# Tuning a minibinder against an enamine/imine deaminase

The starting design is a 63-residue minibinder that lays a four-stranded sheet across a mostly helical face of its target, an enamine/imine deaminase from an unclassified Syntrophus.

Target sequence: MEKKWVTTREAPLPVGPYAQAVKAGGFLFVSGQIPVDARTGQLSTGPFVEQAGKALDNLAAVLKAGGAGLDSVVKVTVYLSDMANFNEFNMVYITYFENSRPARSCVAVRELPKGALVEIEAVALCEDG

Starting binder: GFTLKSPLELVAEHLFDIGGKIHTVLQFEADLRDEDGRPYKLVVLYDVEADKAEVFIKKDFNQ

Folding the sequences together gives this model.
């Protein structure tokens, strides 16, 4: 069983002992993405729709670095700081996932890293090469 | 900054169940470029029933 670590500067670098993604067994496991700007390291502070878009852009960047894409995602887990943001999240989310339609869970949590309003992780199919 | 490179165009229609009512959300997009020439989309989501728009910018990974 072979495990490969994925790294890219097009998404925020890890702030702890984890990889941005891990490739194993024909799958890519993408760590939770929050709306941090990869260039500045700062959390986005705009309206929720802007933060959701940033987190999804970070997710897409890690998928690309891992040799996958939004169309190859099979599972998404969404963590919101408040379920009041659920409808706005769906409106932004569909602009990324309309055609691929992965399995999804969405839950509210007490708090997220750096006080983020949203965190998104994914599992994707990826080709071995 | 961003430079607008195309007009806004309707690219999709979405139906959402919000509070037991069906909302039609229109997705408009325009091409943007940042100062380094990197491609983005300006995204406008117009909720017809609420008469409300949301605007954000997303990276364009299809360029």
């Amino acid at each position: 069983m072979e495990k490969k670590w994925v790294t890219t500067r097009e998404a925020p670098l890890p702030v702890g002992p984890y990889a941005q993604a891990v490739k194993a067994g024909g799958f890519l496991f993408v760590s939770g993405q929050i709306p941090v700007d990869a260039r500045t390291g700062q959390l986005s502070t705009g309206p929720f729709v802007e933060q959701a878009g940033k987190a999804l852009d970070n997710l897409a960047a890690v998928l690309k670095a891992g040799g996958a894409g939004l169309d190859s995602v099979v599972k998404v887990t969404v963590y919101l700081s408040d379920m009041a943001n659920f409808n706005e999240f769906n409106m932004v989310y569909i602009t990324y996932f309309e055609n691929s339609r992965p399995a999804r869970s969405c839950v509210a949590v007490r708090e997220l890293p750096k006080g983020a309003l949203v965190e998104i992780e994914a599992v994707a199919l990826c080709e071995d090469g | 900054g961003f430079t607008l490179k195309s007009p806004l165009e309707l690219v999709a229609e979405h139906l959402f169940d919000i509070g037991g009512k069906i909302h039609t959300v229109l997705q408009f997009e325009a091409d943007l470029r940042d100062e380094d020439g990197r491609p983005y989309k300006l995204v406008v989501l117009y909720d017809v029933e609420a008469d409300k728009a949301e605007v954000f910018i997303k990276k364009d990974f299809n360029q």

The binder's first three strands cover the target's helical stretch from Asn87 to Glu98. Its fourth strand and the following loop reach a second stretch, from Val49 to Ala61. All structures and changes in binding described here come from computation, not experiment.

Round 1. Replacing binder Phe56 with Ser makes predicted affinity fall sharply. The original ring, on the fourth strand, lies against target Glu50, Gly53 and Val92, spanning both helical stretches. With serine the binder cannot be placed reliably, probably because a small polar group leaves that space unfilled.

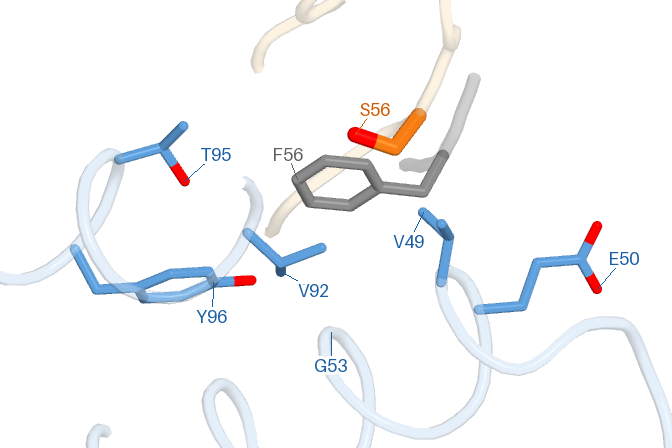
Phe56 to Ser, with the old side chain in gray, the new one in orange and target residues including Glu50, Gly53 and Val92 in blue. Throughout, dashed lines are the polar contacts of just the one model drawn; the discussion ignores those that don't recur across predictions.

Round 2. Ile18 to Thr together with Phe56 to Val scores far below the starting design. Ile18, on the first strand, had rested against target Asn87, and now the whole docking is uncertain. Valine is hydrophobic but may be too short to stand in for the ring, though either replacement could contribute.

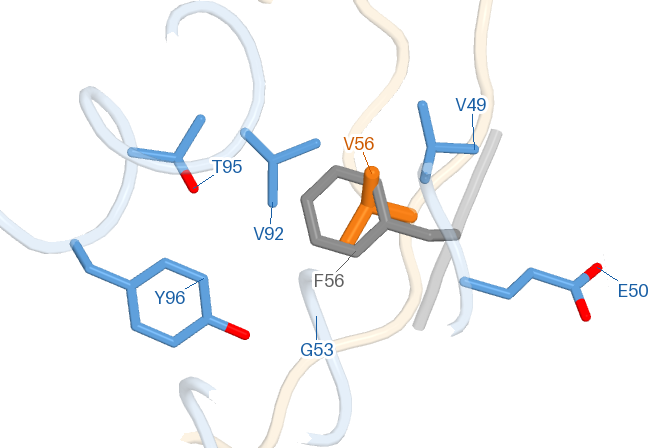
Phe56 to Val, near target Glu50, Gly53 and Val92.

Round 3. Val55 to Thr leaves predicted affinity about level, and valine stays. Both side chains only graze target Val49 and Glu50, so this fourth-strand position seems to have little say in the interface.

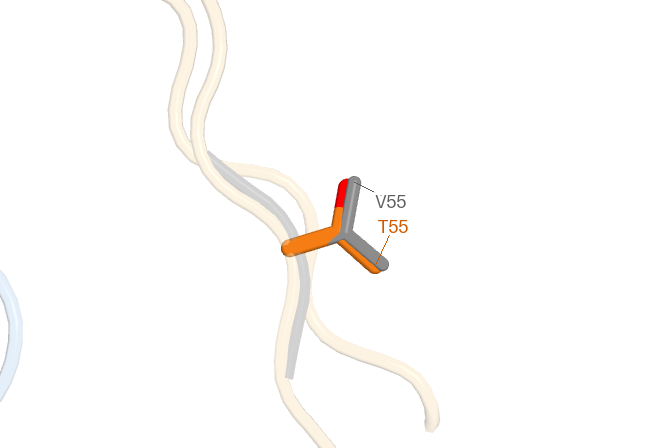
Val55 to Thr, with no target residue near enough to draw.

Round 4. Phe16 to His, paired with Asp47 to His, is expected to hurt. On the first strand, Phe16 covers target Asn90, Met91 and Ile94, whereas the smaller, more polar histidine keeps only Met91. His47 on the third strand moves into fuller contact with Met91, and the fourth strand gains contact with target Glu88 and Val49. The lost coverage may outweigh these gains.

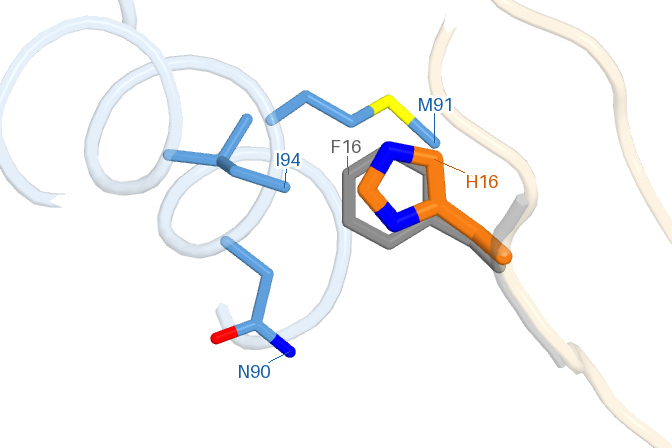
Phe16 to His, beside target Asn90, Met91 and Ile94.

Round 5. With Gly19 to Asp, the design scores about the same as the start. Neither residue makes lasting contact with the target from this loop, and the replacement is set aside.

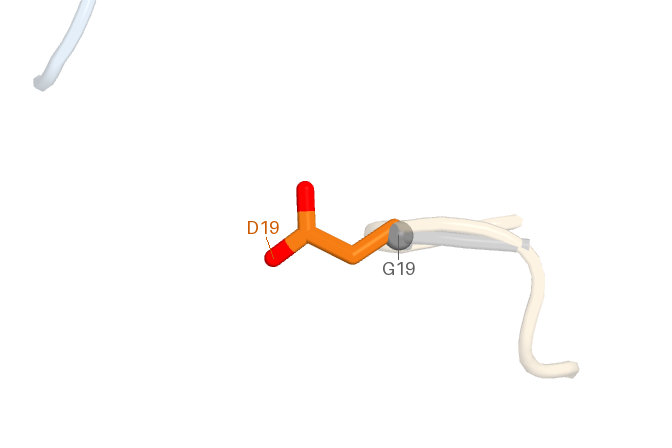
Gly19 to Asp, with no target residue in drawing range.

Round 6. Predicted affinity falls with Asp17 to Gly and Ile18 to Asn. Position 17 loses a faint contact with target Asn87, while position 18 still meets it. Glycine may loosen the first strand, or asparagine may offer a poorer packing surface than isoleucine. The starting design remains the best so far.

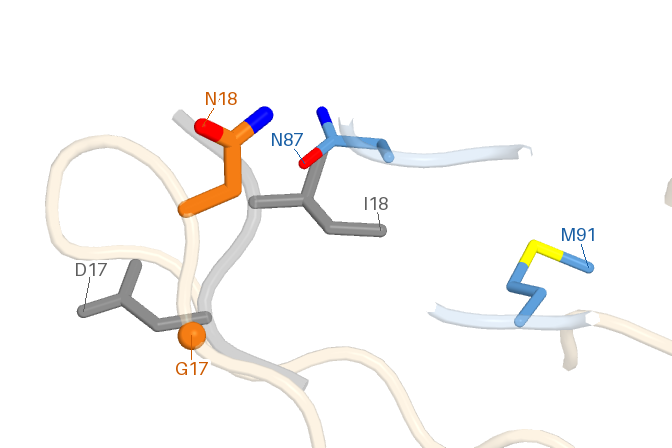
Asp17 to Gly and Ile18 to Asn, near target Asn87 and Met91.

Round 7. Ile18 to Phe and Gln27 to Arg raise predicted affinity. The ring keeps target Asn87 and also reaches Met91, whose flexible, sulfur-containing side chain suits aromatic partners. On the second strand, Arg27 retains the contact with target Thr95 and adds a salt bridge to Glu98. Binder Phe56 also picks up target Val49. The credit cannot be divided, and both replacements enter the best design so far.

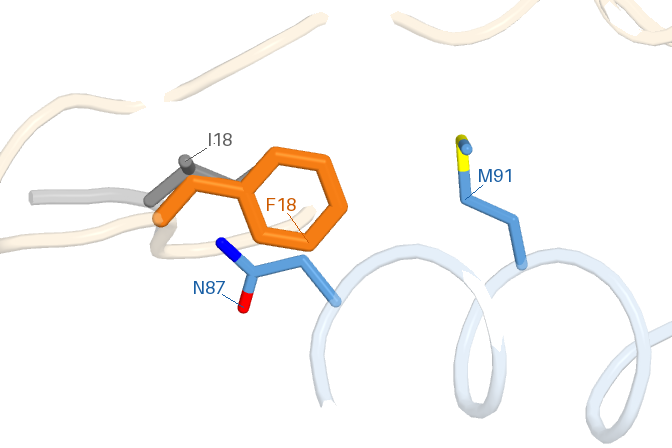
Ile18 to Phe, beside target Asn87 and Met91.

Round 8. Phe56 to Asn scores far below that new design. Asparagine holds on to target Val49 but gives up Glu50, Gly53 and Val92. New contacts from binder Leu45 to target Thr95 and binder Phe61 to target Lys64 do not compensate. Since glycine has no side chain, Gly53 probably leaves a shallow hollow that a broad ring fills well.

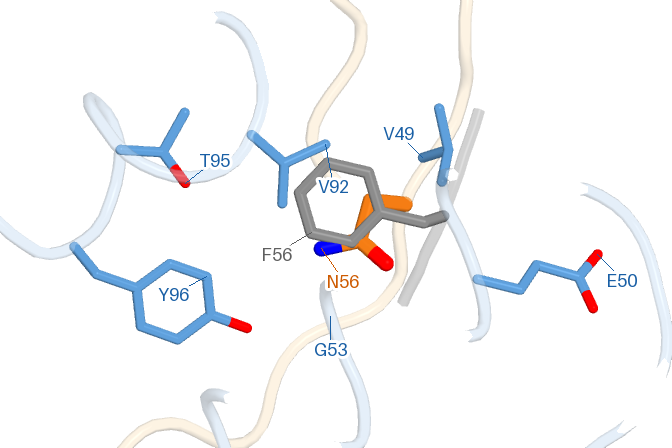
Phe56 to Asn, among target Val49, Glu50, Gly53 and Val92.

Round 9. Combining Val25 to Trp with Lys58 to Ala is expected to hurt badly. Val25 had met target Met91 from the second strand, while Lys58, on the fourth, had hydrogen bonded to the backbone of target Thr95 and leaned on Tyr96. No dependable arrangement emerges afterward. Tryptophan may crowd the interface, and alanine lacks lysine's reach and amino group.

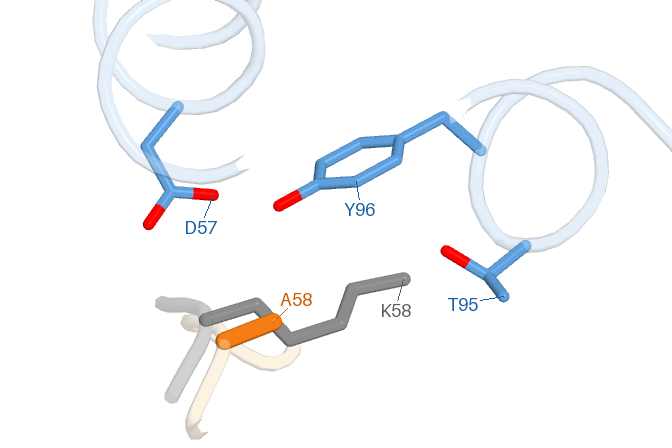
Lys58 to Ala, near target Asp57, Thr95 and Tyr96.

Round 10. His14 to Phe with Leu45 to Glu brings a steep fall in predicted affinity, and the binder's position becomes unclear. Beforehand, His14 on the first strand touches target Ile94, and Leu45 on the third touches Met91. Burying a charge against methionine is a plausible cost, although the effect of Phe14 is not separated from it.

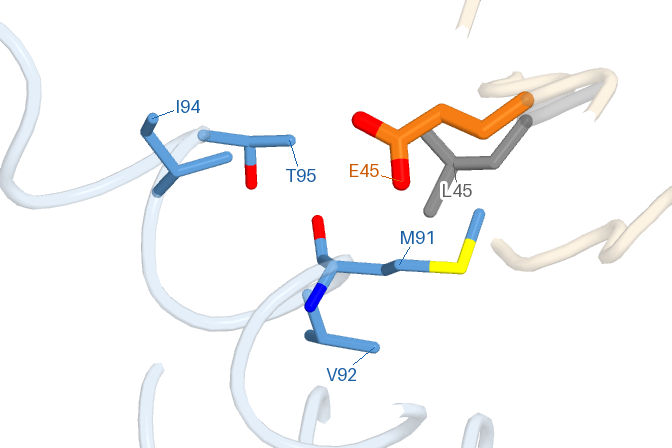
Leu45 to Glu, facing target Met91, Val92, Ile94 and Thr95.

Round 11. A design carrying Phe18 to Tyr and Phe61 to Ile scores far below the best so far. Tyr18 keeps target Asn87 and Met91. In the loop after the fourth strand, Phe61 had covered target Ala60 and Ala61, but isoleucine reaches only Ala60. Small alanines may favor a wide ring, yet this modest loss hardly explains the whole drop, and the new hydroxyl could matter too.

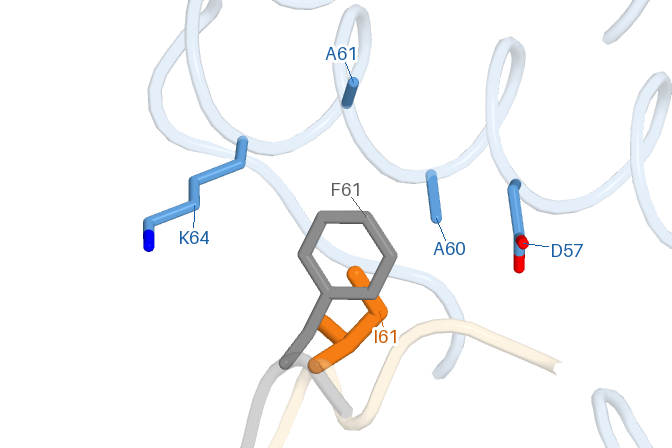
Phe61 to Ile, next to target Ala60 and Ala61.

Round 12. Predicted affinity falls heavily with Leu45 to Ala and Phe56 to Met, and no trustworthy complex is obtained. Alanine shortens the side chain facing target Met91, while methionine puts a flexible chain where a flat ring met target Val49, Glu50, Gly53 and Val92. Both are nonpolar, which suggests that size and shape matter as well.

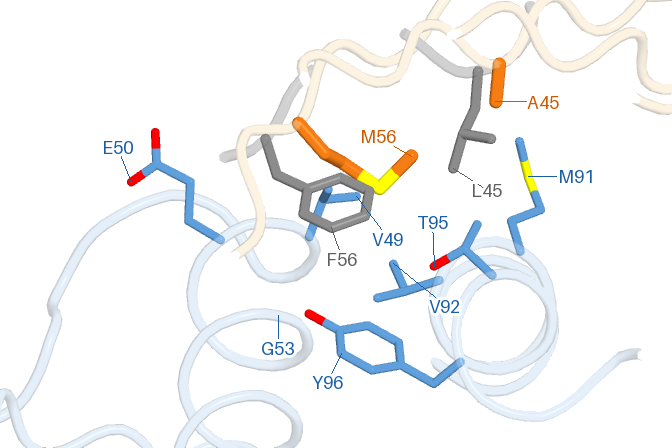
Leu45 to Ala and Phe56 to Met, with target residues including Val49, Gly53, Met91 and Val92.

Round 13. Glu54 to Tyr is expected to help. The glutamate, on the fourth strand, touches target Val49 but sits near the like charge of target Glu88. Tyrosine keeps Val49 and settles against Glu88 and Met91, so the gain probably combines relief from repulsion with added packing. It joins Phe18 and Arg27 in the best design so far.

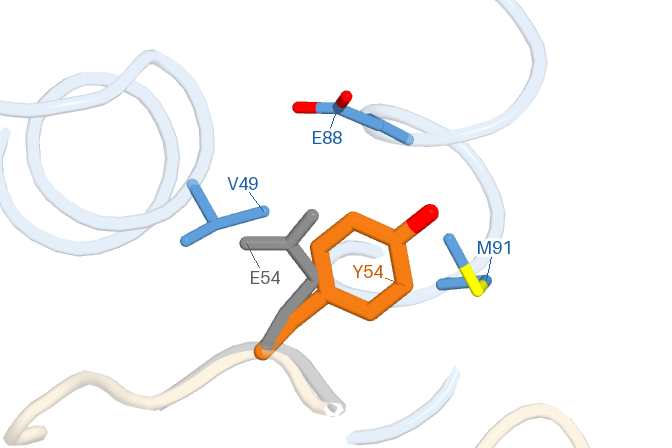
Tyr in place of Glu54, among target Val49, Glu88 and Met91.

Round 14. Phe16 to Tyr lowers predicted affinity greatly. The ring still meets target Asn90 and Met91 but loses Ile94, as histidine did in round 4. A polar group on this ring may sit poorly beside the hydrophobic patch, though the contacts only partly account for so large a fall.

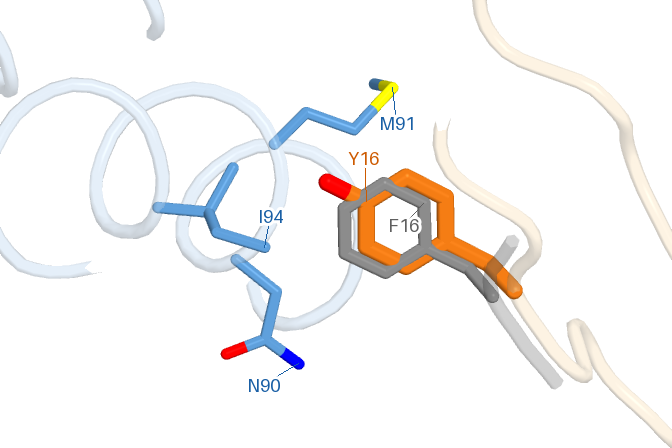
Phe16 to Tyr, alongside target Asn90, Met91 and Ile94.

Round 15. Gly19 to Asp, tried on the updated design, makes no appreciable difference to predicted affinity. This time the aspartate hydrogen bonds to target Asn87, but an exposed bond may gain little over bonding with water. Glycine stays.

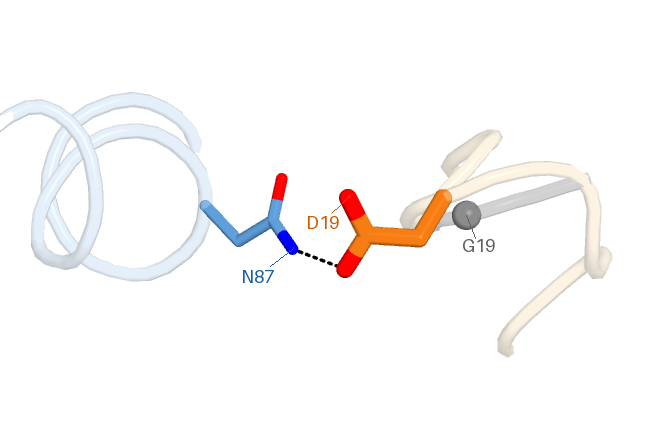
Gly19 to Asp, close to target Asn87.

Round 16. Lys5 to Gln plus Glu9 to Val scores about level with the best design so far. These positions, in an early loop and on the first strand, have no persistent target contact before or after. Neither replacement is kept.

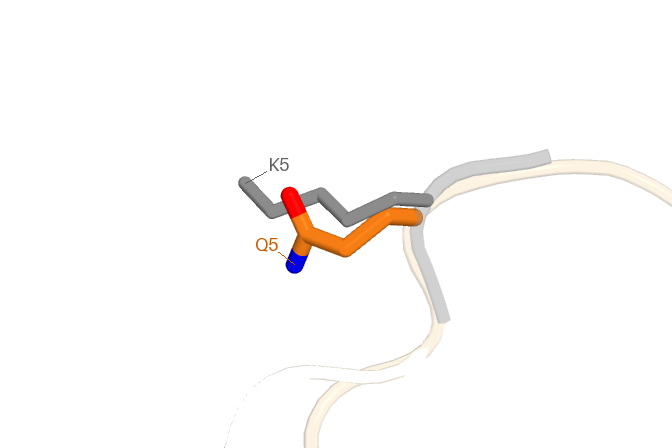
Lys5 to Gln, too far from the target for any of its residues to be drawn.

Round 17. Val55 to Thr is expected neither to help nor to hurt. As in round 3, both residues merely skim target Val49 and Glu50, and valine is retained.

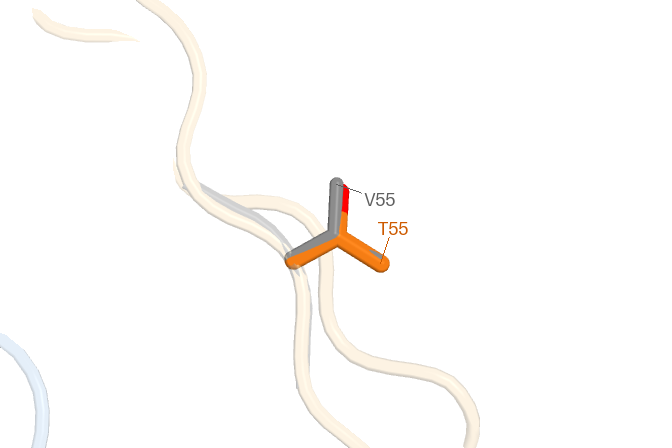
Val55 to Thr, with no target residue close enough to show.

Round 18. With Leu45 to Tyr, predicted affinity falls a long way. Tyrosine keeps target Met91, hydrogen bonds to its backbone and reaches Thr95. However, binder Phe16 loses target Asn90, Val25 loses Met91 and Phe56 loses Gly53. The larger ring appears to prop the sheet away from the target at its neighbors' expense.

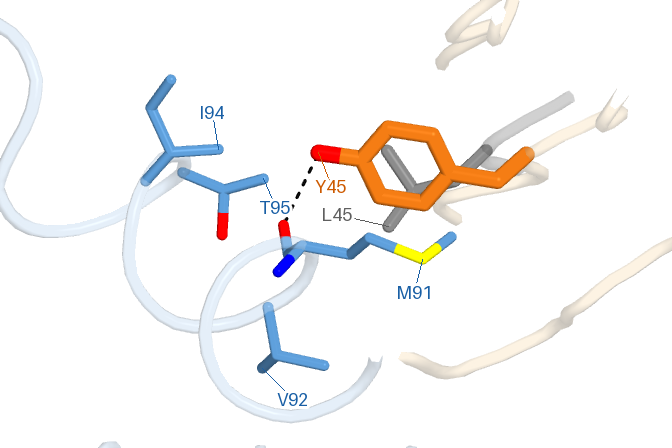
Leu45 to Tyr, opposite target Met91, Val92, Ile94 and Thr95.

The best design overall is the one from round 13. It carries Ile18 to Phe, Gln27 to Arg and Glu54 to Tyr, and scores far above the start in predicted affinity, with a confidently modelled interface.

Final binder: GFTLKSPLELVAEHLFDFGGKIHTVLRFEADLRDEDGRPYKLVVLYDVEADKAYVFIKKDFNQ

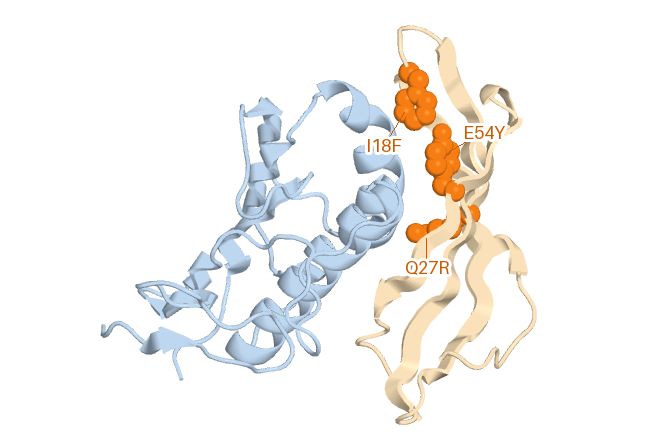
The final complex, with the target in pale blue, the binder in pale orange and the side chains that differ from the start as orange spheres.

For this target, the predictions favor a close-fitting, largely nonpolar surround for its Met91, supplied by binder Phe16, Phe18, Val25, Leu45 and Tyr54. They favor phenylalanine at binder position 56, over target Gly53 and Val92, and at position 16, where it reaches target Ile94. Position 45 appears to want a medium hydrophobic side chain, and position 54 a neutral aromatic beside target Glu88.

Around that core, the favored design has Arg27 pairing with target Glu98, Lys58 bonding to the backbone of target Thr95 and Phe61 covering target Ala60 and Ala61. These, like Phe18 and Val25, were only varied alongside other positions, so their individual value is less certain. The predictions argue against shrinking the ring at 56, making the ring at 16 more polar, enlarging 45 to tyrosine or placing an acid near target Glu88. The replacements at binder positions 5, 9, 19 and 55 are expected to matter little.